# Shaping an antibody against a putative polyhydroxyalkanoic acid system protein

Our target is a putative polyhydroxyalkanoic acid system protein from Chromatiaceae: MSRIHFTRRHRLGVDEARVRISEVAQRLEREFHVACRWQGNRLSFKRSGVSGRIDVGEDAVTLDVHLGLFLLPMRQTIANRIDDKLTHVLS

Our starting binder is an antibody Fv: VH: EVQLVESGGGLVQPGGSLRLSCAASGFTLSEKAIHWVRQATGKGLEWVSGIFPSGLIIYPDSVKGRFTISRENAKNSLYLQMNSLRAGDTAVYYCARLVIIEESLSILFTVWGQGTTVTVSS VL: DIQMTQSPSTLSASVGDRVTITCRASQSIDIFVAWYQQKPGKAPKLLIYKASTLQSGVPSRFSGSGSGTEFTLTISSLQPDDFATYYCKQYDDTITFGQGTKVEIK

The two are predicted to dock like this:
């Protein structure tokens, strides 16, 4: 089973980071047809063969993604695309 | 010309074994995802197994433990070893190139062979 | 597993007719559906993916639509070359094909 997991630090505090991550959610929904949902400080998202979450903390966000069987070969591509969006909004 | 040619089909009794071959031409087989899809007479299509360029192999539960996919890069060929065959394995077996379109992550079978027929009958 | 159910199973039509084939998924699969055409004795051919995107080289009389659980393949004016069996395929969670719809001469 393939997973993508990483942490990105920020100096925004949880409230501002949530605002910035909500922008990521809107871009993911528009560009990739994912379904996004907040539960507290956790953003969950799902699309074809990809499900995951972003946990927003005071000084970091943590990404965890599960890939379906046929998308395992795309692991690095998917990881890079999500990381690019996170880096953009958290800078 | 990009081409896939299956062979090795035949008549076999339940419990028996067969080895199918898929020969590729016009491209390097190890650089593409190649999968087996079968079709029982008068029925729909069913994904059976596949190998990705990295060597990652995937099977559905219906054949796991009975079928083994492998490839021989020197011969530009893919194989499906089928053991413990059952009547329900009777089908035309195709090898097909699987493409994942990066932009949309669409998973598609784009190049197919002509198929080879496997009949499991007592 | 996501089940794909096609209707009708068999369809009789004449050249020039508008033909519509429906595929229903057992759960939402967004737009992650493809359509394949298979003529007797031949391997399947990809027609449409992402519910409505036409594959290169496929005639414009073919179109697809739908999202969620219900999808259609439409042939606007049936040609002699279009008498075949059509399969939908989902690729949202693994891969599952529908049972097929045979389009035959009336």
């Amino acid at each position: 089973m393939s997973r993508i997991h990483f942490t990105r630090r920020h100096r925004l505090g949880v409230d501002e980071a949530r605002v910035r991550i909500s922008e990521v959610a809107q871009r993911l929904e528009r560009e990739f047809h994912v379904a996004c949902r907040w539960q507290g400080n956790r953003l969950s998202f799902k699309r074809s063969g990809v499900s995951g979450r972003i946990d927003v903390g005071e000084d970091a966000v943590t990404l965890d993604v599960h890939l379906g069987l046929f998308l395992l070969p795309m692991r690095q591509t998917i990881a890079n695309r999500i990381d690019d969006k996170l880096t953009h909004v958290l800078s | 010309e990009v081409q896939l040619v299956e062979s090795g089909g035949g008549l076999v009794q339940p419990g028996g074994s067969l080895r199918l071959s898929c020969a590729a031409s016009g491209f390097t087989l190890s650089e593409k995802a190649i999968h087996w899809v079968r079709q029982a007479t008068g029925k729909g299509l069913e994904w059976v197994s596949g190998i990705f360029p990295s060597g990652l192999i995937i099977y559905p539960d219906s054949v796991k433990g009975r079928f083994t996919i492998s490839r021989e890069n020197a011969k530009n060929s893919l194989y499906l070893q089928m053991n413990s065959l059952r009547a329900g394995d009777t089908a035309v077996y195709y090898c097909a190139r699987l493409v994942i379109i990066e932009e949309s992550l669409s998973i598609l079978f784009t190049v197919w062979g002509q198929g080879t027929t496997v009949t499991v009958s007592s | 597993d996501i089940q794909m159910t096609q209707s009708p199973s068999t369809l009789s039509a004449s050249v020039g007719d508008r033909v519509t084939i429906t595929c229903r998924a057992s759960q939402s699969i967004d737009i992650f559906v493809a359509w394949y055409q298979q003529k007797p004795g031949k391997a399947p051919k990809l027609l449409i993916y992402k519910a409505s995107t036409l594959q290169s080289g496929v005639p414009s009389r073919f179109s697809g639509s739908g999202s969620g659980t219900e999808f259609t393949l439409t042939i606007s004016s049936l040609q002699p070359d279009d008498f075949a069996t059509y399969y939908c395929k989902q690729y949202d969670d693994t891969i599952t094909f529908g049972q097929g719809t045979k389009v035959e001469i009336k």

Antibody residues carry H: or L: for the heavy or light chain, and target residues have no prefix. Numbering is sequential along each chain. All structures and binding effects here are computed by a model, not measured.

Let's begin with the site. Target L69, F70, L71 and L72 form a hydrophobic helical stretch, followed by P73 and M74. Around F70 gather H:H35, H:W47, H:I58, H:L98, H:I107, L:T94 and L:I95. CDR-H3 also reaches the target helix carrying T77, I78 and R81, while the light chain meets a more polar patch at H33, R47, S48 and G49.

Each mutant is made from, and compared with, the best design so far, which we call the parent sequence.

## The contacts at target P73 and R47

Looking at H:F52Y/H:I107L/L:F32I, the predicted binding verdict is unfavorable. In CDR-H2, the tyrosine keeps the contact with target P73 and adds a hydrogen bond to the backbone of F70. But in CDR-H3, H:L107 loses L71 and H:L98 loses F70, while in CDR-L1, L:I32 loses S48. Poorer packing may outweigh the new bond, though we cannot single out one substitution.

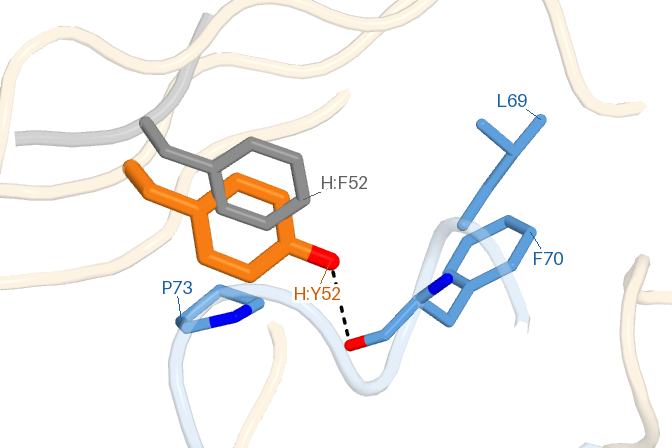
H:F52Y beside target L69, F70 and P73, with the old side chain in gray, the new one in orange and target residues in blue. Here and below, any dashes link polar atoms that lie close in one sampled model; the discussion ignores those that don't recur across predictions.

According to the structural model, L:F32L on its own leaves binding essentially unaffected. The phenylalanine lies against target R47 and S48, and leucine retains only R47. Apparently the ring and its contact with S48 are dispensable here. With no gain, we keep the parent sequence.

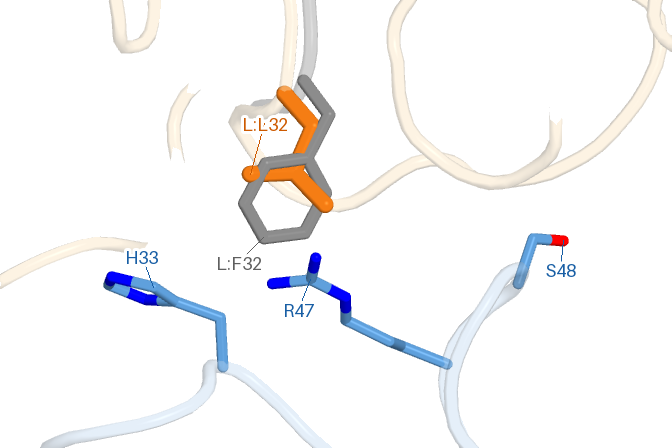
L:F32L with target H33, R47 and S48.

## Where CDR-H3 and CDR-L3 meet the target

The predicted effect of H:L105F on binding, judged against the parent sequence, is neutral. This CDR-H3 leucine nestles among target R47, L71 and I78. Phenylalanine keeps those partners and also reaches M74. There seems to be room for a larger hydrophobic group, but the added contact brings no clear benefit, so leucine stays.

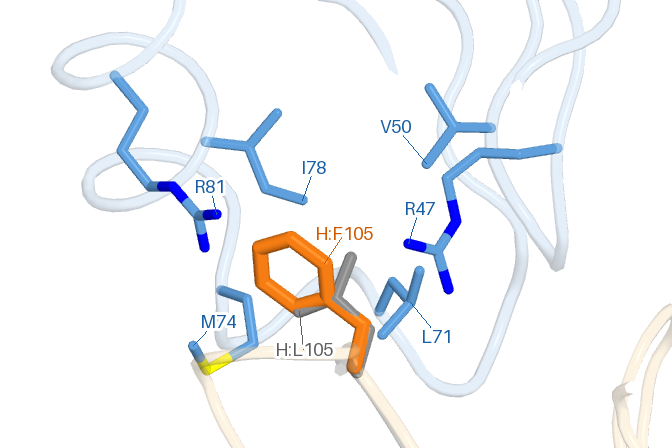
H:L105F among target R47, V50, L71, M74, I78 and R81.

For L:I95V, in CDR-L3, the computed verdict is neutral. Isoleucine and valine both rest against target F70. Both are branched and nonpolar, and valine appears long enough to do the same job. The parent sequence is unchanged.

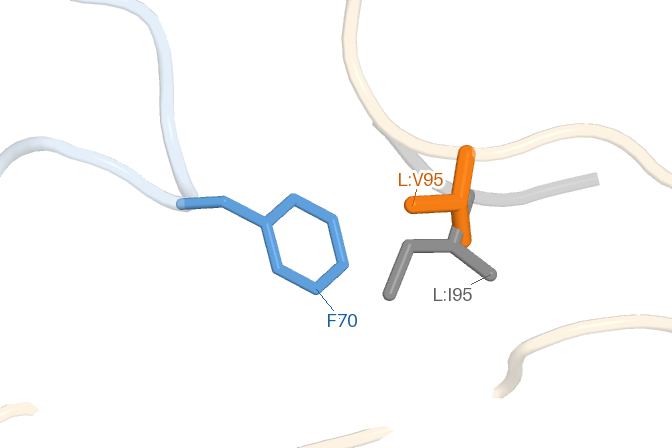
L:I95V next to target F70.

In the model, H:E103Y leaves binding about where it was. The CDR-H3 glutamate uses its backbone to hydrogen-bond with target R81, whereas the tyrosine only grazes R81 and target F32. Losing both that bond and a negative charge costs little, which suggests that this position bears little of the load. We leave this substitution behind.

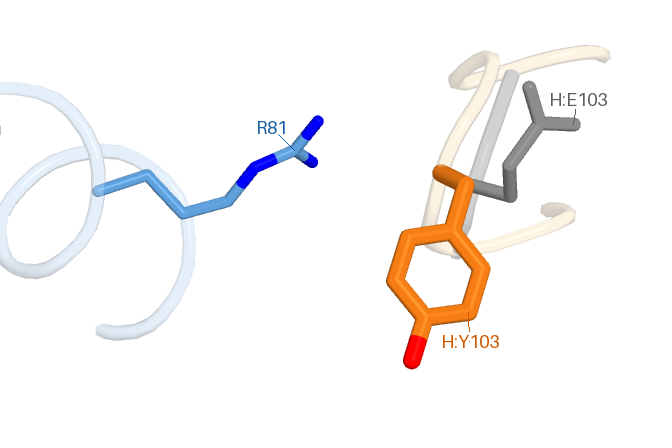
H:E103Y near target R81.

Judged against the parent sequence, the expected effect of H:E102S/H:S104N/L:Y91R is a reduction in binding. In CDR-H3, H:S102 keeps the backbone hydrogen bond to target R81 but gives up the glutamate's packing against M74 and T77. H:N104 preserves its backbone bond to R47, and in CDR-L3, L:R91 makes a backbone bond to S48, which the tyrosine hardly reaches. Shortening H:E102 may be the cost, or an arginine may sit poorly near target K46 and R47; this mutant cannot separate the possibilities.

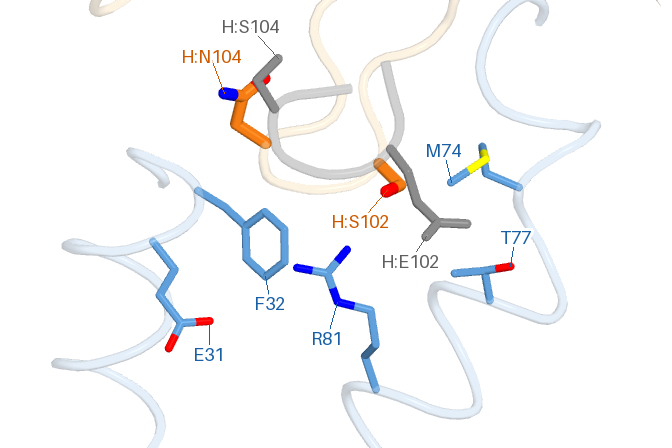
H:E102S/H:S104N with target E31, F32, M74, T77 and R81.

Looking at H:L98M/H:L105E/L:D92Y, the predicted verdict is strongly unfavorable. The model cannot place this antibody reliably, so we have only the old contacts to reason from. H:L98 touches target F70, H:L105 lies against R47, L71 and I78, and L:D92 hydrogen-bonds to the backbone at S48 and G49. Burying a carboxylate beside L71 and I78 would plausibly be expensive, because it must shed water, but either of the other substitutions could contribute.

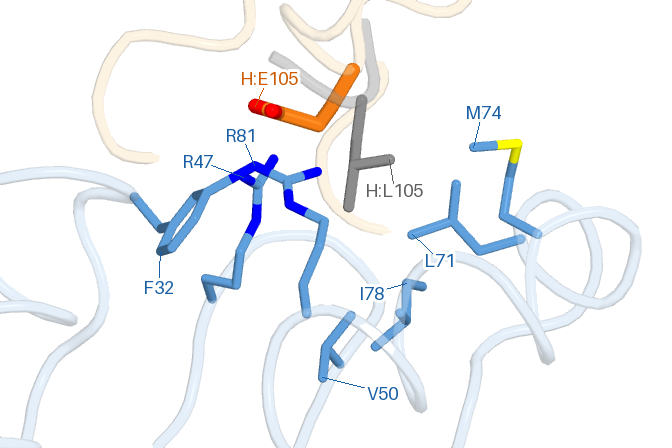
H:L105E, laid onto the earlier design's pose, among target F32, R47, V50, L71, M74, I78 and R81.

According to the model, L:T94E makes little difference to binding. The CDR-L3 threonine sits against target F70, while glutamate only brushes L69 and F70. Perhaps this position is peripheral enough for a charge to remain in water. We retain the threonine.

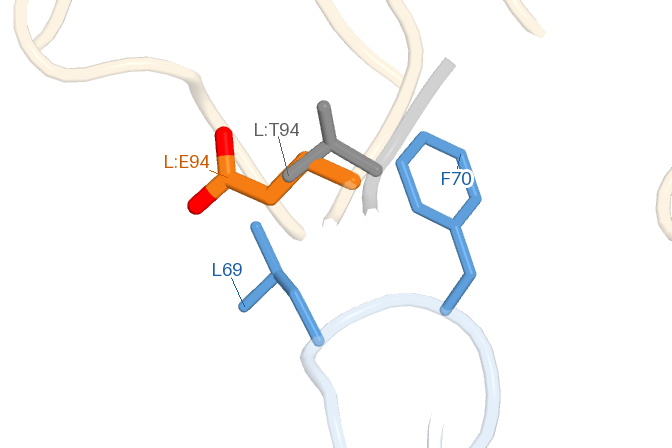
L:T94E beside target L69 and F70.

## CDR-H2 and the central loops

The computed effect of H:F52V/H:I58M/L:I95V on binding is neutral. Each new side chain inherits the old one's partners: H:V52 meets target P73, H:M58 meets L69 and F70, and L:V95 meets F70. Elsewhere, H:E102 loses T77. This nonpolar surface seems to accept several shapes of hydrophobic side chain. Our parent sequence is still the starting design.

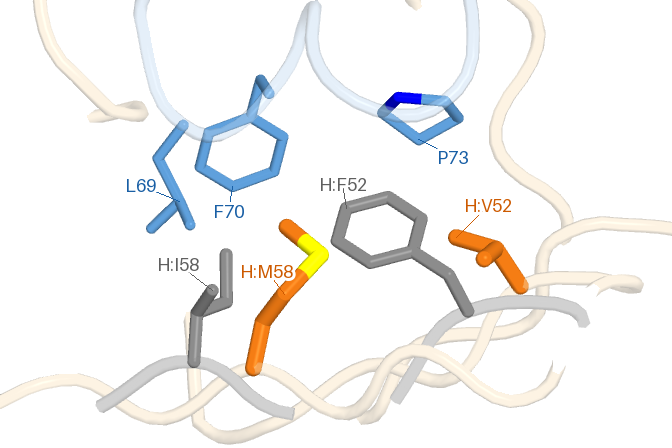
H:I58M/H:F52V with target L69, F70 and P73.

For H:S106D, the predicted binding verdict is favorable. Neither serine nor aspartate makes a lasting target contact from this CDR-H3 position, and H:E102 actually loses M74, so the contacts do not explain the gain. The negative charge might complement a site bearing K46, R47 and R81, or it might steady the loop, but both ideas are conjecture. We carry H:S106D forward in the new parent sequence.

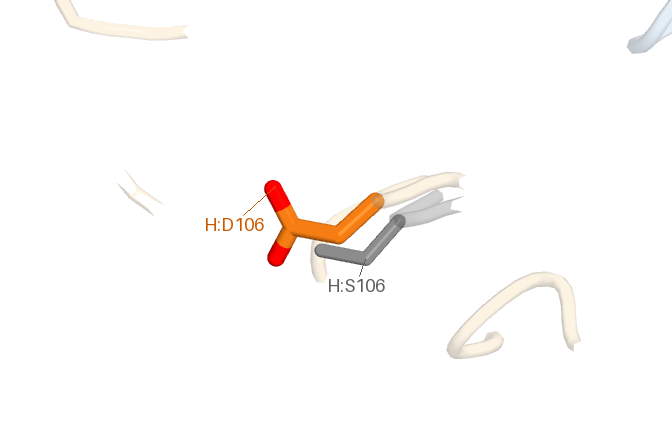
H:S106D, with no target residue close enough to be drawn.

According to the structural model, H:L56F decreases binding. In the current parent sequence, this CDR-H2 leucine leans on target L72 and P73, and phenylalanine does the same. The changes appear in CDR-H3, where H:L105 gains M74 and H:I107 loses L71. The bulkier ring may shift how the antibody sits on the helix, and we keep leucine.

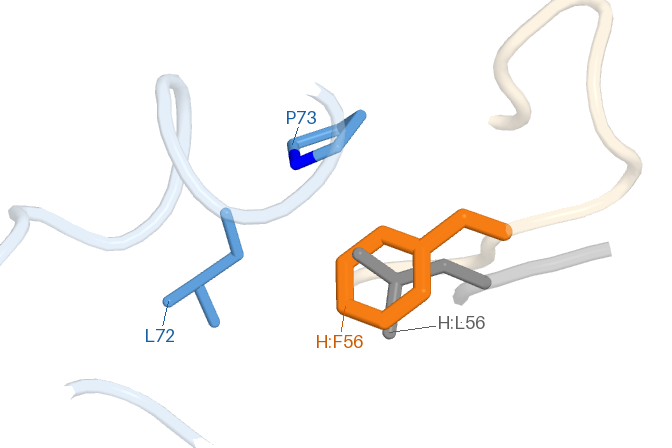
H:L56F against target L72 and P73.

## The polar patch around target R47 and S48

The predicted effect of L:D92L, judged against the parent sequence, is a reduction in binding. The main-chain hydrogen bond between this CDR-L3 position and target G49 survives, but L:D30 and L:F32 both lose contact with target H33. A likely reading is that aspartate suits this polar neighborhood, close to the positive charge of K46, and that a greasy leucine unsettles it.

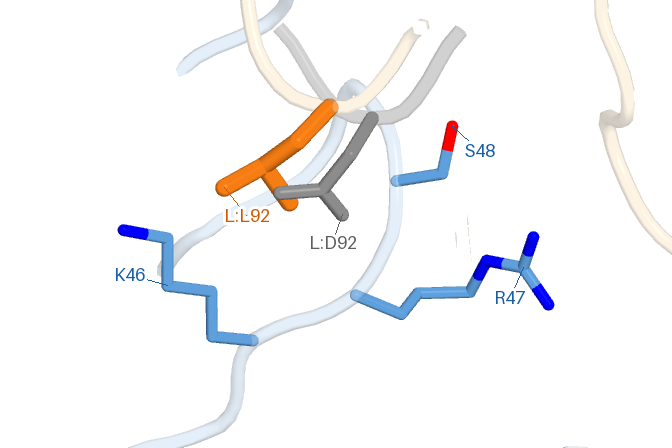
L:D92L near target K46, R47 and S48.

Looking at H:S104P, the computed verdict is strongly unfavorable. The backbone hydrogen bond to target R47 remains, and there are even additions: H:E102 gains M74 and a salt bridge to R81, and H:E103 meets target F32. Meanwhile, H:I100 and H:I107 both come away from L71. Proline restricts the backbone, so it may force CDR-H3 into a less suitable shape. Notice that a new salt bridge can accompany a much poorer prediction.

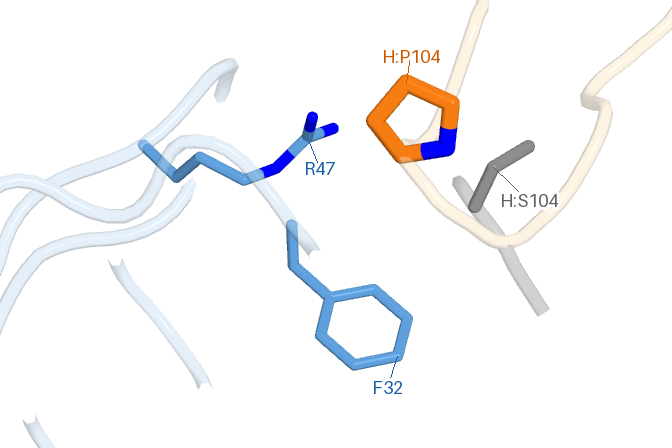
H:S104P with target F32 and R47.

In the model, H:I34M/H:I107V/L:Y91N increases binding. Position H:34, in CDR-H1, has no persistent target contact before or after. H:V107 keeps target F70 but lets go of L71, and L:N91 keeps the backbone bond to S48 that tyrosine makes in the parent sequence. Around them, H:I100 trades L71 for P73, H:E102 and H:L105 gain M74, and L:D92 loses its main-chain bond to G49.

CDR-H3 may be settling more comfortably toward P73 and M74, though no single substitution can take the credit. The same L71 contacts disappear here as with H:S104P, so their loss alone is unlikely to explain the proline result. All three substitutions enter the parent sequence.

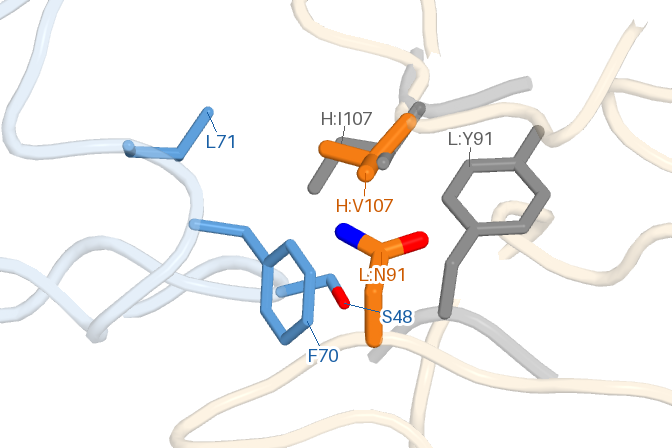
H:I107V/L:Y91N with target S48, F70 and L71.

## The CDR-H2 and CDR-L1 flanks

Judged against this new parent sequence, the expected effect of H:L56F is again a reduction in binding. Both side chains contact target L72 and P73, but this time H:I100 loses P73 and H:E102 loses M74. In both backgrounds, the ring finds no new partner and CDR-H3 contacts shift, which supports the idea that extra bulk here disturbs the fit. Leucine stays.

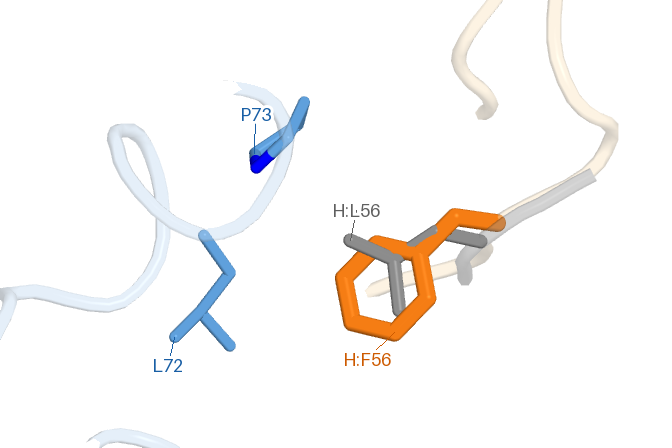
H:L56F beside target L72 and P73.

For L:I29M, in CDR-L1, the predicted binding verdict is favorable. Isoleucine and methionine each make only glancing contact with target S48, so direct contacts offer no explanation. The more flexible methionine might change how the loop packs internally and presents its neighboring residues. We adopt the substitution.

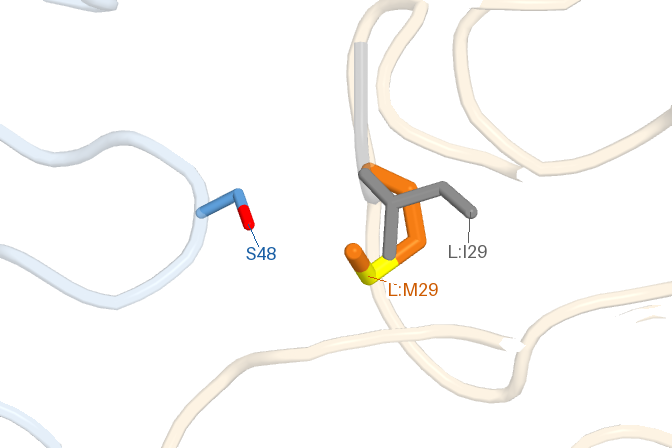
L:I29M near target S48.

## The whole interface

The best design overall carries H:I34M/H:S106D/H:I107V/L:I29M/L:Y91N: VH: EVQLVESGGGLVQPGGSLRLSCAASGFTLSEKAMHWVRQATGKGLEWVSGIFPSGLIIYPDSVKGRFTISRENAKNSLYLQMNSLRAGDTAVYYCARLVIIEESLDVLFTVWGQGTTVTVSS VL: DIQMTQSPSTLSASVGDRVTITCRASQSMDIFVAWYQQKPGKAPKLLIYKASTLQSGVPSRFSGSGSGTEFTLTISSLQPDDFATYYCKQNDDTITFGQGTKVEIK

It is predicted to bind far better than the starting antibody, and the model is confident in its interface. On the light chain, L:D30 hydrogen-bonds to target H33, L:D92 forms a salt bridge with K46 and a hydrogen bond to the backbone of G49, and L:D93 pairs its backbone with that of L69.

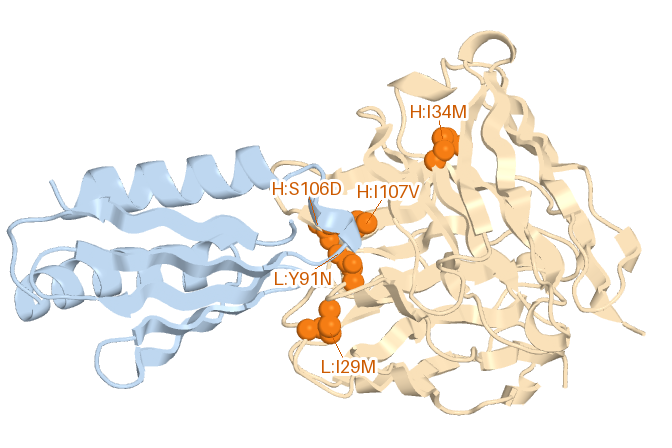
The final complex, with the target in pale blue, the binder in pale orange and side chains that differ from the start as orange spheres.

So what does this target want? The predictions favor a largely hydrophobic enclosure for F70, built from H:H35, H:W47, H:F52, H:I58, H:L98, H:V107 and L:I95, with some freedom of shape at H:52, H:58 and L:95. They favor nonpolar cover for the adjoining surface too: H:I100 over P73 and M74, leucine or phenylalanine at H:105 against L71 and I78, and leucine at H:56 against L72 and P73.

At the polar patch, they favor aspartate at L:92 near K46 and serine at H:104, whose backbone bonds to R47. Just outside the direct contacts, they favor aspartate at H:106 and methionine at L:29, while H:M34, H:V107 and L:N91 are supported only as a set.

They argue against proline at H:104, phenylalanine at H:56 and leucine at L:92. More tentatively, since other substitutions share the blame, they also discourage a negative charge at H:105 and a shortened side chain at H:102.